The target is a cysteine-rich CPCC domain-containing protein from Bacillota, and the binder is an antibody Fv. All structures and binding effects described here are computed, not measured.

Target sequence: MKYTCPCCGYRTLGEEPPRTYDICEICFWEDDGIQFSDPDCIGGANIPSLRQAQKNFIVFGACEERCIEFVRKPNEKDEKDPNWKRIDFQVLK

Starting design: VH: QVQLVESGGGVVQPGRSLRLSCAASGFTGLPREMHWVRQAPGKGLEWVAVIDILEGKTYSVDSVKGRFTISRDNSKNTLFLQMNSLRAEDTAVYYCAKARRGRGGSSSLPVWGQGTTVTVSS VL: QSVLTQPPSVSAAPGQKVTISCSGSSSNIGSYGVSWYQQLPGTAPKLLIYDNSYRPSGIPDRFSGSKSGTSTTLGITGLQTGDEADYYCGTYDSSGDYMVFGGGTKLTVL

The predicted pose of the binder on its target:
């Protein structure tokens, strides 16, 4: 059973977040309990915050630019969690 | 269930070489920062070396500089410690560990292997 | 010889509380997050505390960490016989080593 990556929404993690220390193979986000609980926390296991990492994934397919060579693109066998939503999903008014 | 398993320990004579391996499993992506830590019989923990794939850099404790080399094979998710010119004081249990980088830059080690024993004696 | 100084041993009875101290300098504890490790006899170390005071999943809240200046403290309440182990503090040290550990403290539960 695979669990939802908080950064990209794909079910890639081997244990349920938070604090698993697993790394998503699609976006390279490392599951950090502090950054999971505070999505604006910069400089945990990941340099960008979770909010910024989600934006980065949309732009260039990884949680941060340095990680691009270590990730893979999602494919037809990957399951995206239908209940997952990007933090900035709510449109600014 | 992320896991680390060390291998390659053994009994060797001083001046010889040994290569330790650490197989990482259960990680869906590649661990960024990995360490070797050793523990001499009846003694405390001593940090030995670190590799960080994003920075492309390695560091080691002064007592092993020039003799030990940390490296990894990302295709097999395997960490290595090449130990040359071994000395009696290198006798220890060697652990590999996956780091979590903390705020302010200090790492903690949430995942450890079981260790592999290196004995350097005549 | 250890950059980080811990008492060599502490003891207390089951159900009581102990603290284990770890003293360093501005180049390590004073500047960087501290982690604490438990090592049960014959086993690998296990992370108890990271970033001074946070617990990994699966670590009970009777383990606690704090830092003041260049010193850090591990607290253990409700002591159990299974807590008998060696305990190590660890952190980065900008003056020399990427990571340093304290000399270790043996906890005996009497």
């Amino acid at each position: 059973m695979k669990y939802t990556c908080p950064c990209c929404g794909y079910r890639t993690l081997g244990e349920e977040p938070p604090r698993t220390y697993d790394i998503c193979e699609i976006c390279f986000w490392e599951d950090d309990g502090i950054q999971f609980s505070d999505p604006d926390c910069i400089g945990g296991a990941n340099i960008p915050s979770l909010r910024q990492a989600q934006k980065n994934f949309i732009v260039f397919g990884a949680c941060e630019e340095r990680c691009i060579e270590f990730v893979r693109k999602p494919n037809e066998k990957d399951e995206k969690d239908p209940n997952w939503k990007r933090i900035d999903f709510q449109v600014l008014k | 269930q992320v896991q680390l398993v060390e291998s390659g320990g053994g009994v060797v004579q001083p001046g010889r070489s040994l290569r330790l391996s650490c197989a990482a499993s259960g990680f869906t992506g590649l661990p960024r920062e990995m360490h070797w830590v050793r523990q001499a019989p009846g003694k405390g923990l001593e940090w030995v070396a670190v590799i960080d794939i994003l920075e492309g850099k390695t560091y080691s404790v002064d007592s092993v500089k020039g003799r030990f080399t940390i490296s990894r094979d990302n295709s097999k998710n395997t960490l290595f410690l090449q130990m040359n010119s071994l000395r009696a004081e290198d006798t220890a249990v060697y652990y590999c560990a996956k780091a979590r980088r903390g705020r302010g830059g200090s790492s903690s080690l949430p995942v450890w292997g079981q260790g592999t024993t290196v004995t350097v004696s005549s | 010889q250890s950059v980080l100084t811990q008492p060599p041993s502490v003891s207390a009875a089951p159900g009581q509380k102990v603290t284990i101290s770890c003293s360093g300098s501005s180049s390590n504890i004073g500047s960087y997050g501290v982690s604490w490790y438990q090592q049960l006899p014959g086993t690998a170390p296990k992370l108890l505390i990271y970033d001074n005071s946070y617990r990994p999943s699966g670590i009970p809240d009777r383990f606690s960490g704090s830092k003041s200046g260049t010193s850090t403290t591990l607290g253990i309440t409700g002591l159990q016989t299974g807590d008998e182990a060696d305990y190590y503090c660890g952190t980065y040290d900008s003056s020399g080593d990427y990571m340093v550990f304290g000399g270790g403290t043996k906890l005996t539960v009497l």

Binder residues carry H: or L: for the heavy or light chain, and target residues have no prefix. Numbering is sequential along each chain.

The heavy chain makes most of the starting interface. CDR-H1 hydrogen-bonds to the target strand at Asp22 and Ile23, while CDR-H2 covers a patch around Phe28 and Phe70. CDR-H3 rests on Tyr21, forms salt bridges through H:Lys98 to Glu30 and H:Arg100 to Asp32, and pairs the backbone of H:Arg101 with that of Ala45. L:Tyr50 and L:Tyr54 lean on Ile34.

## Design 1: H:L30P + H:L54I

H:Leu30 in CDR-H1 touches Phe28, and H:Leu54 in CDR-H2 lies against Phe28, Arg66, Cys67 and Phe70. Together, the substitutions are expected to hurt binding. No reliable pose emerges, and neither can be blamed individually.

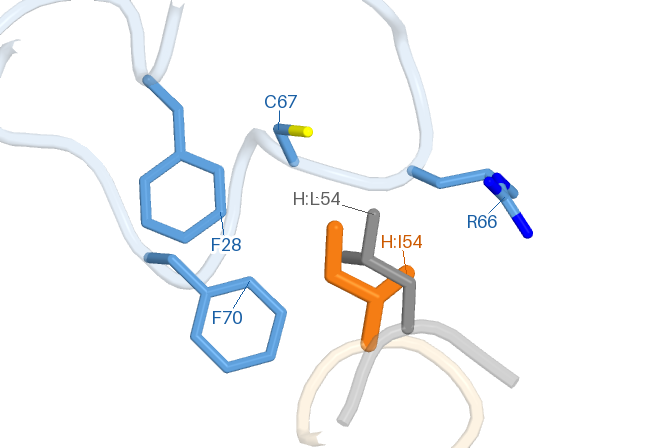
H:L54I beside Phe28, Arg66, Cys67 and Phe70, with the old side chain gray, the new one orange and target residues blue. In every panel, a dashed line is a polar contact in that particular model; the discussion ignores those that don't recur across predictions.

## Design 2: H:T28I

H:Thr28 in CDR-H1 hydrogen-bonds to Asp22 through its backbone and to the Ile23 backbone through its hydroxyl. Predicted affinity decreases sharply with isoleucine. The binding geometry is uncertain, but isoleucine keeps the branching and lacks the hydroxyl, suggesting that this group matters.

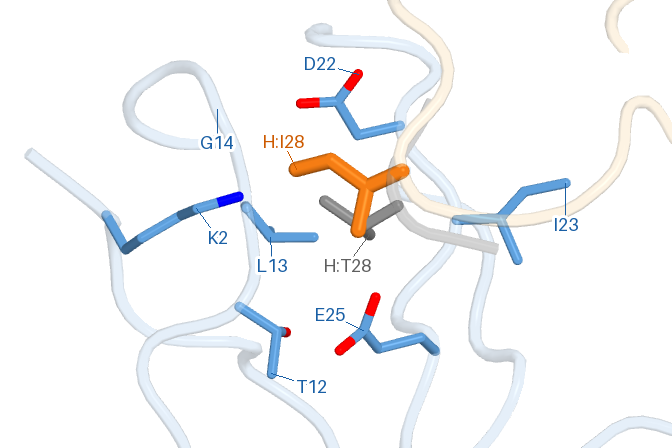
H:T28I near Thr12, Asp22 and Ile23.

## Design 3: H:T28Y

Tyrosine replaces the same threonine beside Asp22 and Ile23. Computed binding goes down steeply, and the complex cannot be modelled with confidence. Tyrosine's hydroxyl probably lies too far out to replace threonine's.

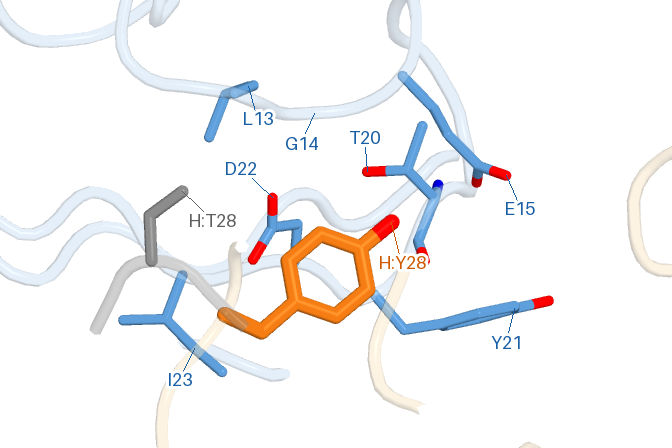
H:T28Y laid onto the earlier design's pose, near Tyr21, Asp22 and Ile23.

## Design 4: H:T28K

Lysine puts a positive charge where H:Thr28 meets Asp22 and Ile23. This is computed to be unfavorable, so the starting design remains the template. There is no dependable pose, but charge near an acid apparently cannot replace a short hydrogen-bonding side chain.

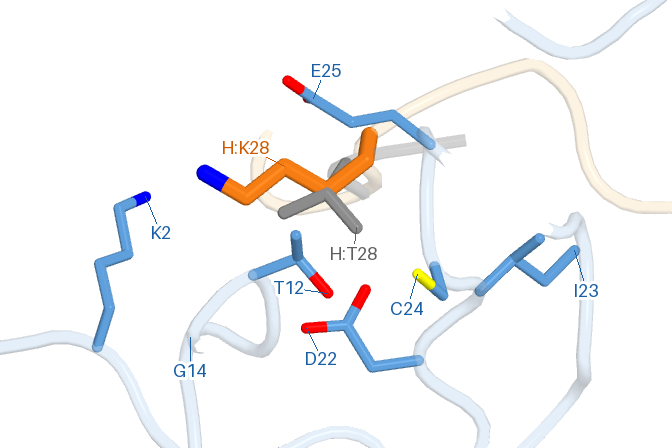
H:T28K near Asp22, Ile23 and Glu25.

## Design 5: H:R100H

H:Arg100 in CDR-H3 contacts Tyr21 and Ala45 and pairs with Asp32. Histidine is predicted to boost binding, and this design becomes the template. The ring sits against Tyr21 and Asp32 and hydrogen-bonds to Glu30 and Asp32, so a compact polar group may suit this acidic spot. Elsewhere, H:Thr28 gains a bond to the Thr12 backbone and H:Arg103 reaches Cys41, while H:Leu30 leaves Phe28 and L:Tyr50 leaves Ile34.

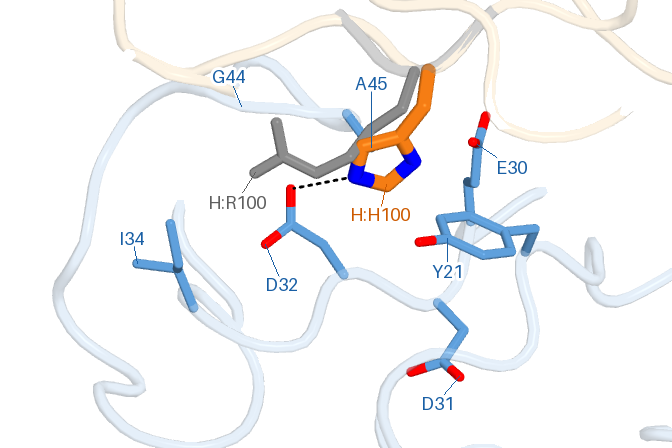
H:R100H among Tyr21, Glu30, Asp32 and Ala45.

## Design 6: H:G102E

H:Gly102 in CDR-H3 only grazes Gly44. Predicted affinity increases with glutamate, which joins H:R100H in the template. The new residue also just grazes Gly44, while H:His100 adds packing against Glu30. Direct contacts do not explain the gain, though replacing glycine may steady the loop.

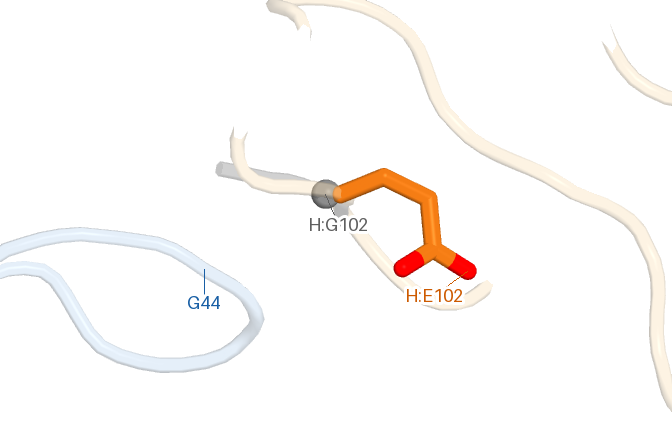
H:G102E beside Gly44.

## Design 7: H:T28Y

Tyrosine is tried on the updated template, where H:Thr28 hydrogen-bonds with Thr12, Asp22 and Ile23. It is expected to hurt badly. The ring lies against Glu25 instead, and H:Phe27, H:Gly29 and H:Pro31 lose their contacts with Ile23. Its bulk seems to pry CDR-H1 off the strand.

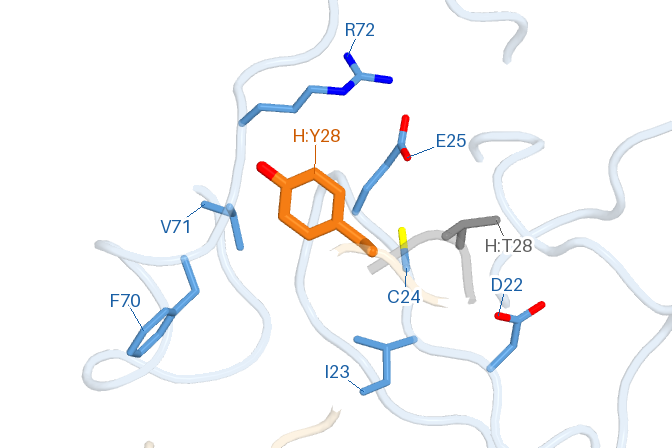
H:T28Y near Asp22, Ile23 and Glu25.

## Design 8: H:P110Q

H:Pro110, late in CDR-H3, rests on Tyr21. Glutamine is predicted to diminish binding greatly. It still touches Tyr21, and H:Arg32 gains a bond to the Ala45 backbone, but H:Val2 leaves Asp22 while H:Phe27 and H:Pro31 leave Ile23. Removing the rigid proline may shift how the heavy chain sits.

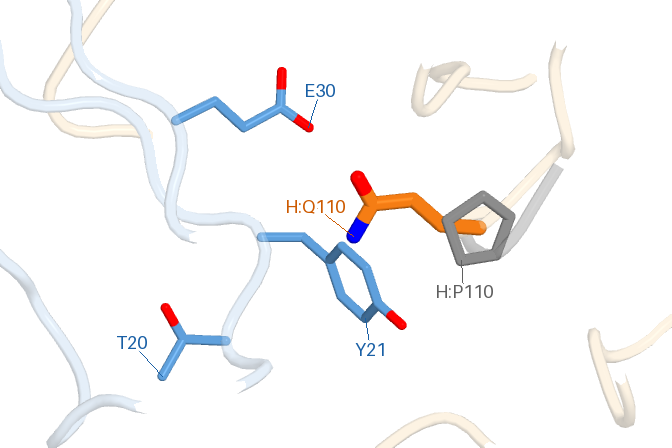
H:P110Q with Thr20, Tyr21 and Glu30.

## Design 9: H:R103L

H:Arg103 in CDR-H3 lies along a target loop at Cys41 and Gly43. Computed binding goes down with leucine. It keeps those contacts and adds Ile34 and Gly44, and H:Glu102 gains a salt bridge to Arg19, although H:Val2 leaves Asp22. The extra packing apparently does not make up for losing arginine's charge or reach.

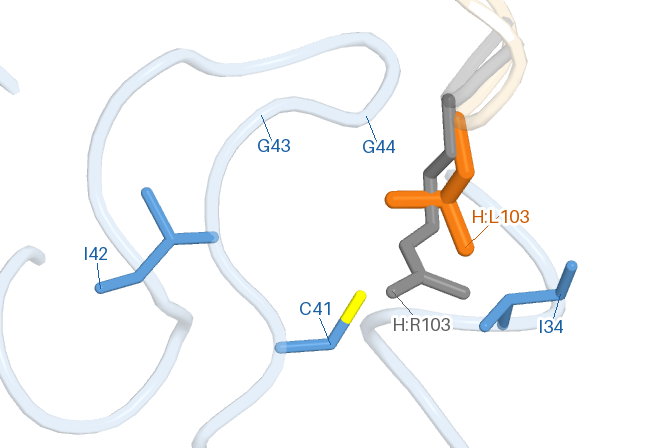
H:R103L near Ile34, Cys41, Gly43 and Gly44.

## Design 10: H:G29A

H:Gly29 in CDR-H1 bonds backbone to backbone with Ile23. Adding a methyl group is computed to be strongly unfavorable. Alanine touches Ile23 and Phe28, but the backbone bond disappears, as do the side-chain bonds from H:Thr28 to Thr12 and Asp22. Glycine probably lets the loop approach the strand closely.

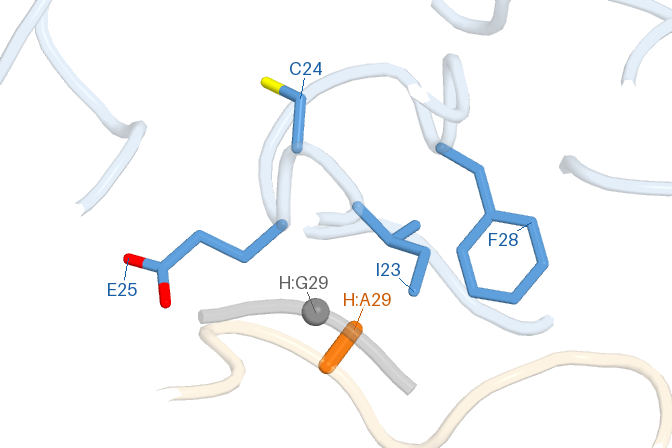
H:G29A beside Ile23, Cys24, Glu25 and Phe28.

## Design 11: H:T28Y + H:P110Q

This pair replaces the threonine bonded to Thr12, Asp22 and Ile23 and the proline on Tyr21. Predicted affinity decreases greatly, with no trustworthy pose to inspect. Each substitution is also unfavorable alone, and neither appears to compensate for the other.

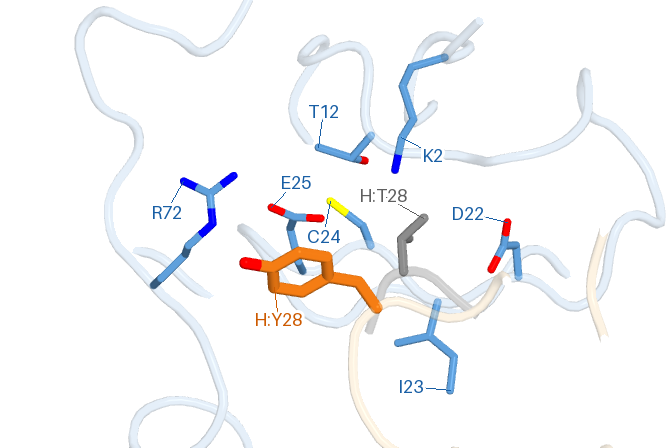
H:T28Y near Thr12, Asp22, Ile23 and Glu25.

## Design 12: H:R32K + H:P110Q

H:Arg32 in CDR-H1 sits near the like-charged Arg66, and H:Pro110 rests on Tyr21. Computed binding goes up, and both substitutions enter the template.

H:Lys32 nestles against Ile23, Phe28 and Glu30, forms a salt bridge with Glu30, and hydrogen-bonds to Asn46 and the Ala45 backbone. H:Gln110 bonds to the Thr20 backbone. H:Leu30 returns to Phe28, and H:Lys98 and L:Tyr50 engage Tyr21, while some contacts with Thr12, Asp22 and Ile23 are lost.

Only H:R32K separates this from design 8, so lysine makes the difference when H:Gln110 is present. Its smaller charged tip likely fits a polar site that suits arginine poorly. Whether glutamine helps alongside it is untested.

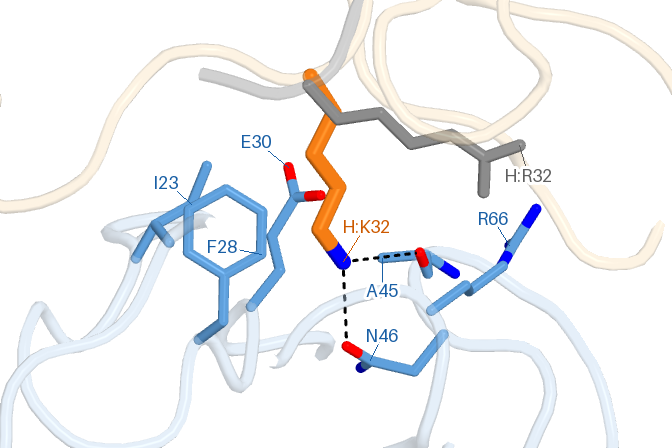
H:R32K among Ile23, Phe28, Glu30, Ala45, Asn46 and Arg66.

## Design 13: H:R103I

In this template H:Arg103 lies against Cys41. Isoleucine is expected to hurt considerably. It contacts Ile34 and Gly44 instead, consistent with a shorter, uncharged side chain serving this loop poorly.

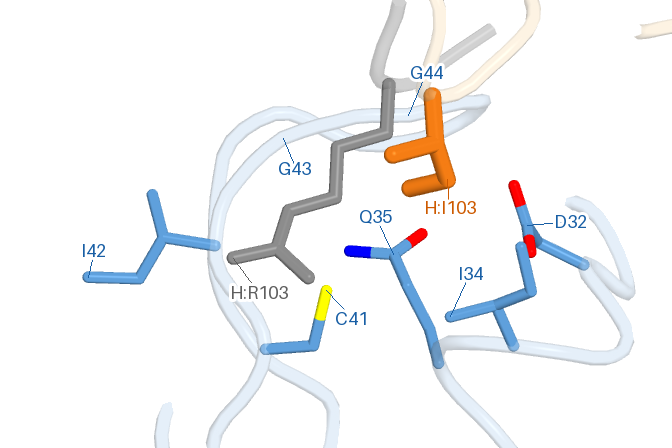
H:R103I near Ile34, Cys41 and Gly44.

## Design 14: H:A99G

H:Ala99, at the base of CDR-H3, has only marginal contact with Glu30. With glycine, predicted affinity decreases sharply. That contact stays marginal, and H:His100 regains bonds to Glu30 and Asp32 that the template lacks. However, H:Lys32 loses its Glu30 salt bridge and Ile23 contact, and H:Lys98 loses its bond to Tyr21. Alanine may brace the arrangement that positions both lysines.

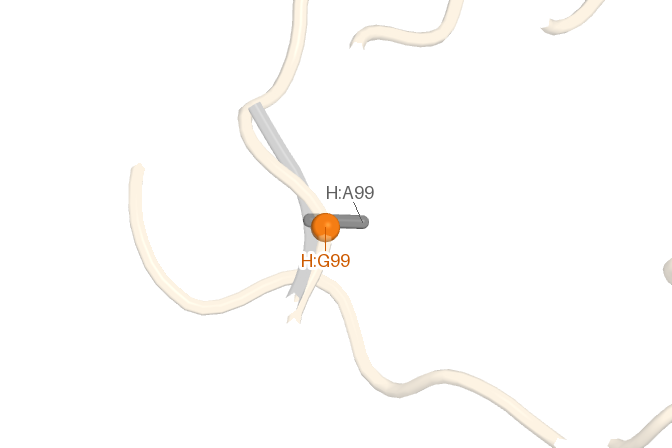
H:A99G, with no target residue close enough to be drawn.

## Design 15: H:R103L

Leucine again replaces H:Arg103 at Cys41, now with H:Lys32 and H:Gln110 present. The substitution is computed to be highly unfavorable. Leucine touches Ile34, Cys41 and Gly43, while H:Lys32 loses packing against Glu30. As in design 9, broader nonpolar contact seems a poor trade for arginine.

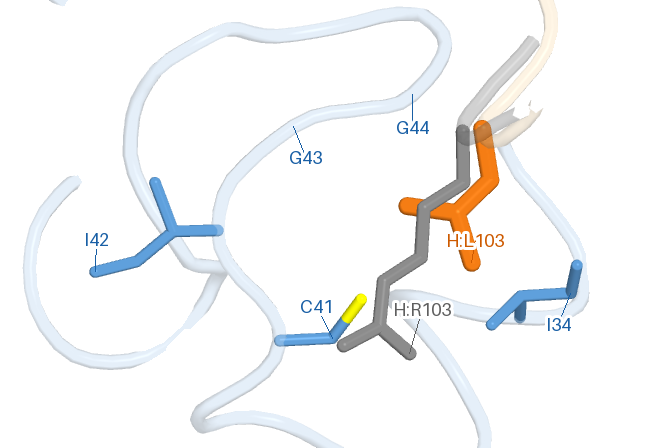
H:R103L beside Ile34, Cys41 and Gly43.

## Design 16: H:G29A

H:Gly29 still makes its backbone bond to Ile23 in this template. Alanine is predicted to diminish binding. It touches Ile23, Glu25 and Phe28 but again gives up that bond, the likely cost in both backgrounds.

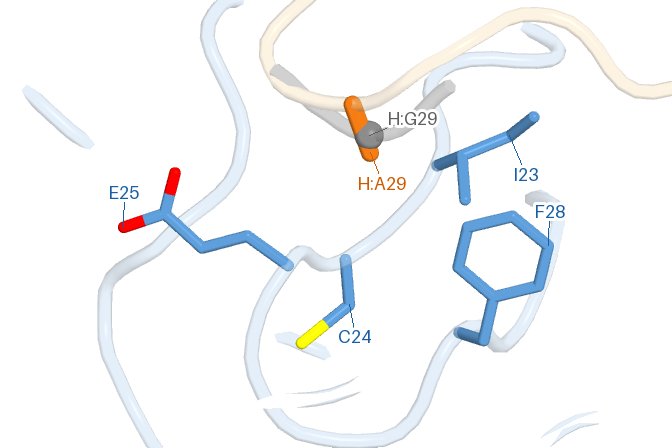
H:G29A near Ile23, Glu25 and Phe28.

## Design 17: H:R103S

Small, polar serine replaces the arginine lying against Cys41. Computed binding goes down. Serine merely brushes Ile34, Gly43 and Gly44, so polarity alone seems insufficient. Every replacement tried here removes both length and charge, leaving their roles unresolved.

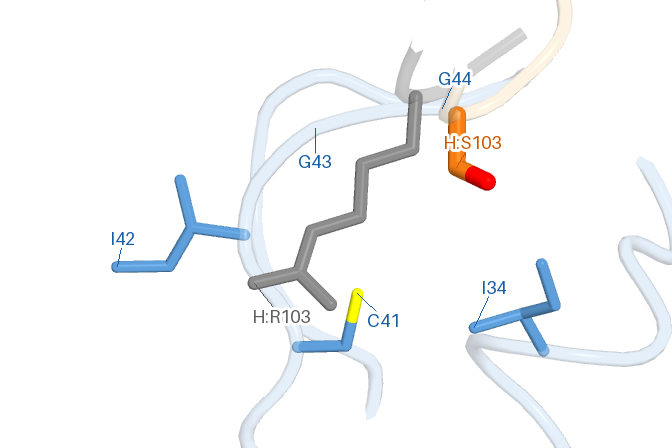
H:R103S near Ile34, Cys41, Gly43 and Gly44.

## Design 18: H:E102Y

H:Glu102 makes only glancing contact with Gly44. Tyrosine is expected to hurt severely, and the template stays unchanged. The ring skims Tyr21, Asp32 and Gly44, and L:Tyr54 leaves Ile34. These contacts explain little, but simply replacing glycine is evidently not enough, and glutamate's charge may matter.

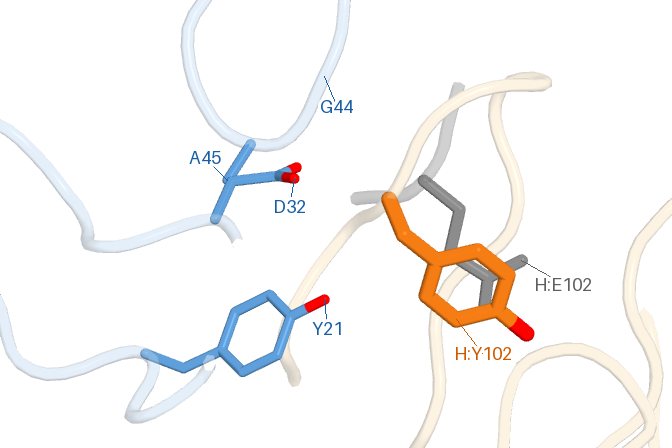
H:E102Y near Tyr21, Asp32, Gly44 and Ala45.

## What the target wants

Design 12 is the best overall, carrying H:R32K + H:R100H + H:G102E + H:P110Q. Its predicted binding is far better than the starting design's, and its interface is modelled with confidence.

Final design: VH: QVQLVESGGGVVQPGRSLRLSCAASGFTGLPKEMHWVRQAPGKGLEWVAVIDILEGKTYSVDSVKGRFTISRDNSKNTLFLQMNSLRAEDTAVYYCAKAHRERGGSSSLQVWGQGTTVTVSS VL: QSVLTQPPSVSAAPGQKVTISCSGSSSNIGSYGVSWYQQLPGTAPKLLIYDNSYRPSGIPDRFSGSKSGTSTTLGITGLQTGDEADYYCGTYDSSGDYMVFGGGTKLTVL

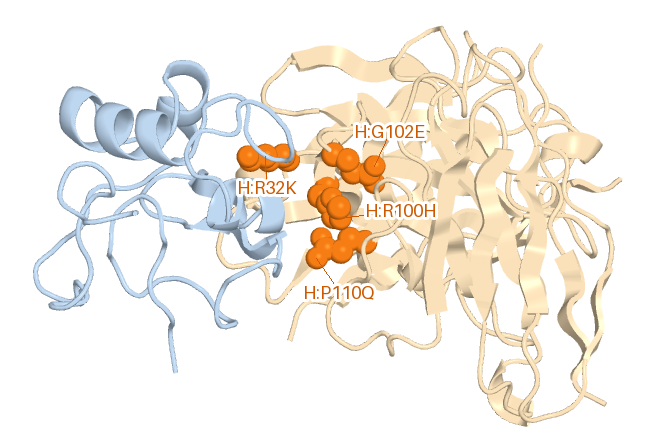
The whole final complex, with the target pale blue, the binder pale orange and side chains that differ from the start as orange spheres.

The predictions favor a close fit to the Ile23 backbone, supplied by the short hydroxyl side chain of H:Thr28 and by H:Gly29. Around Glu30 they favor the positive charges of H:Lys32 and H:Lys98, with compact H:His100 against Tyr21. H:Gln110 is supported only together with H:Lys32. They also prefer H:Ala99, H:Glu102 and H:Arg103, despite their sparse contacts.

Nonpolar H:Leu30, H:Ile53 and H:Leu54 cover the Phe28 and Phe70 patch, while L:Tyr50 and L:Tyr54 meet Tyr21 and Ile34. Like H:Lys98, these positions are not tested individually.

The predictions argue against larger residues at H:28 or H:29, glycine at H:99, tyrosine at H:102 and shorter neutral residues at H:103. They disfavor extra packing that costs a backbone hydrogen bond or a well-placed charge.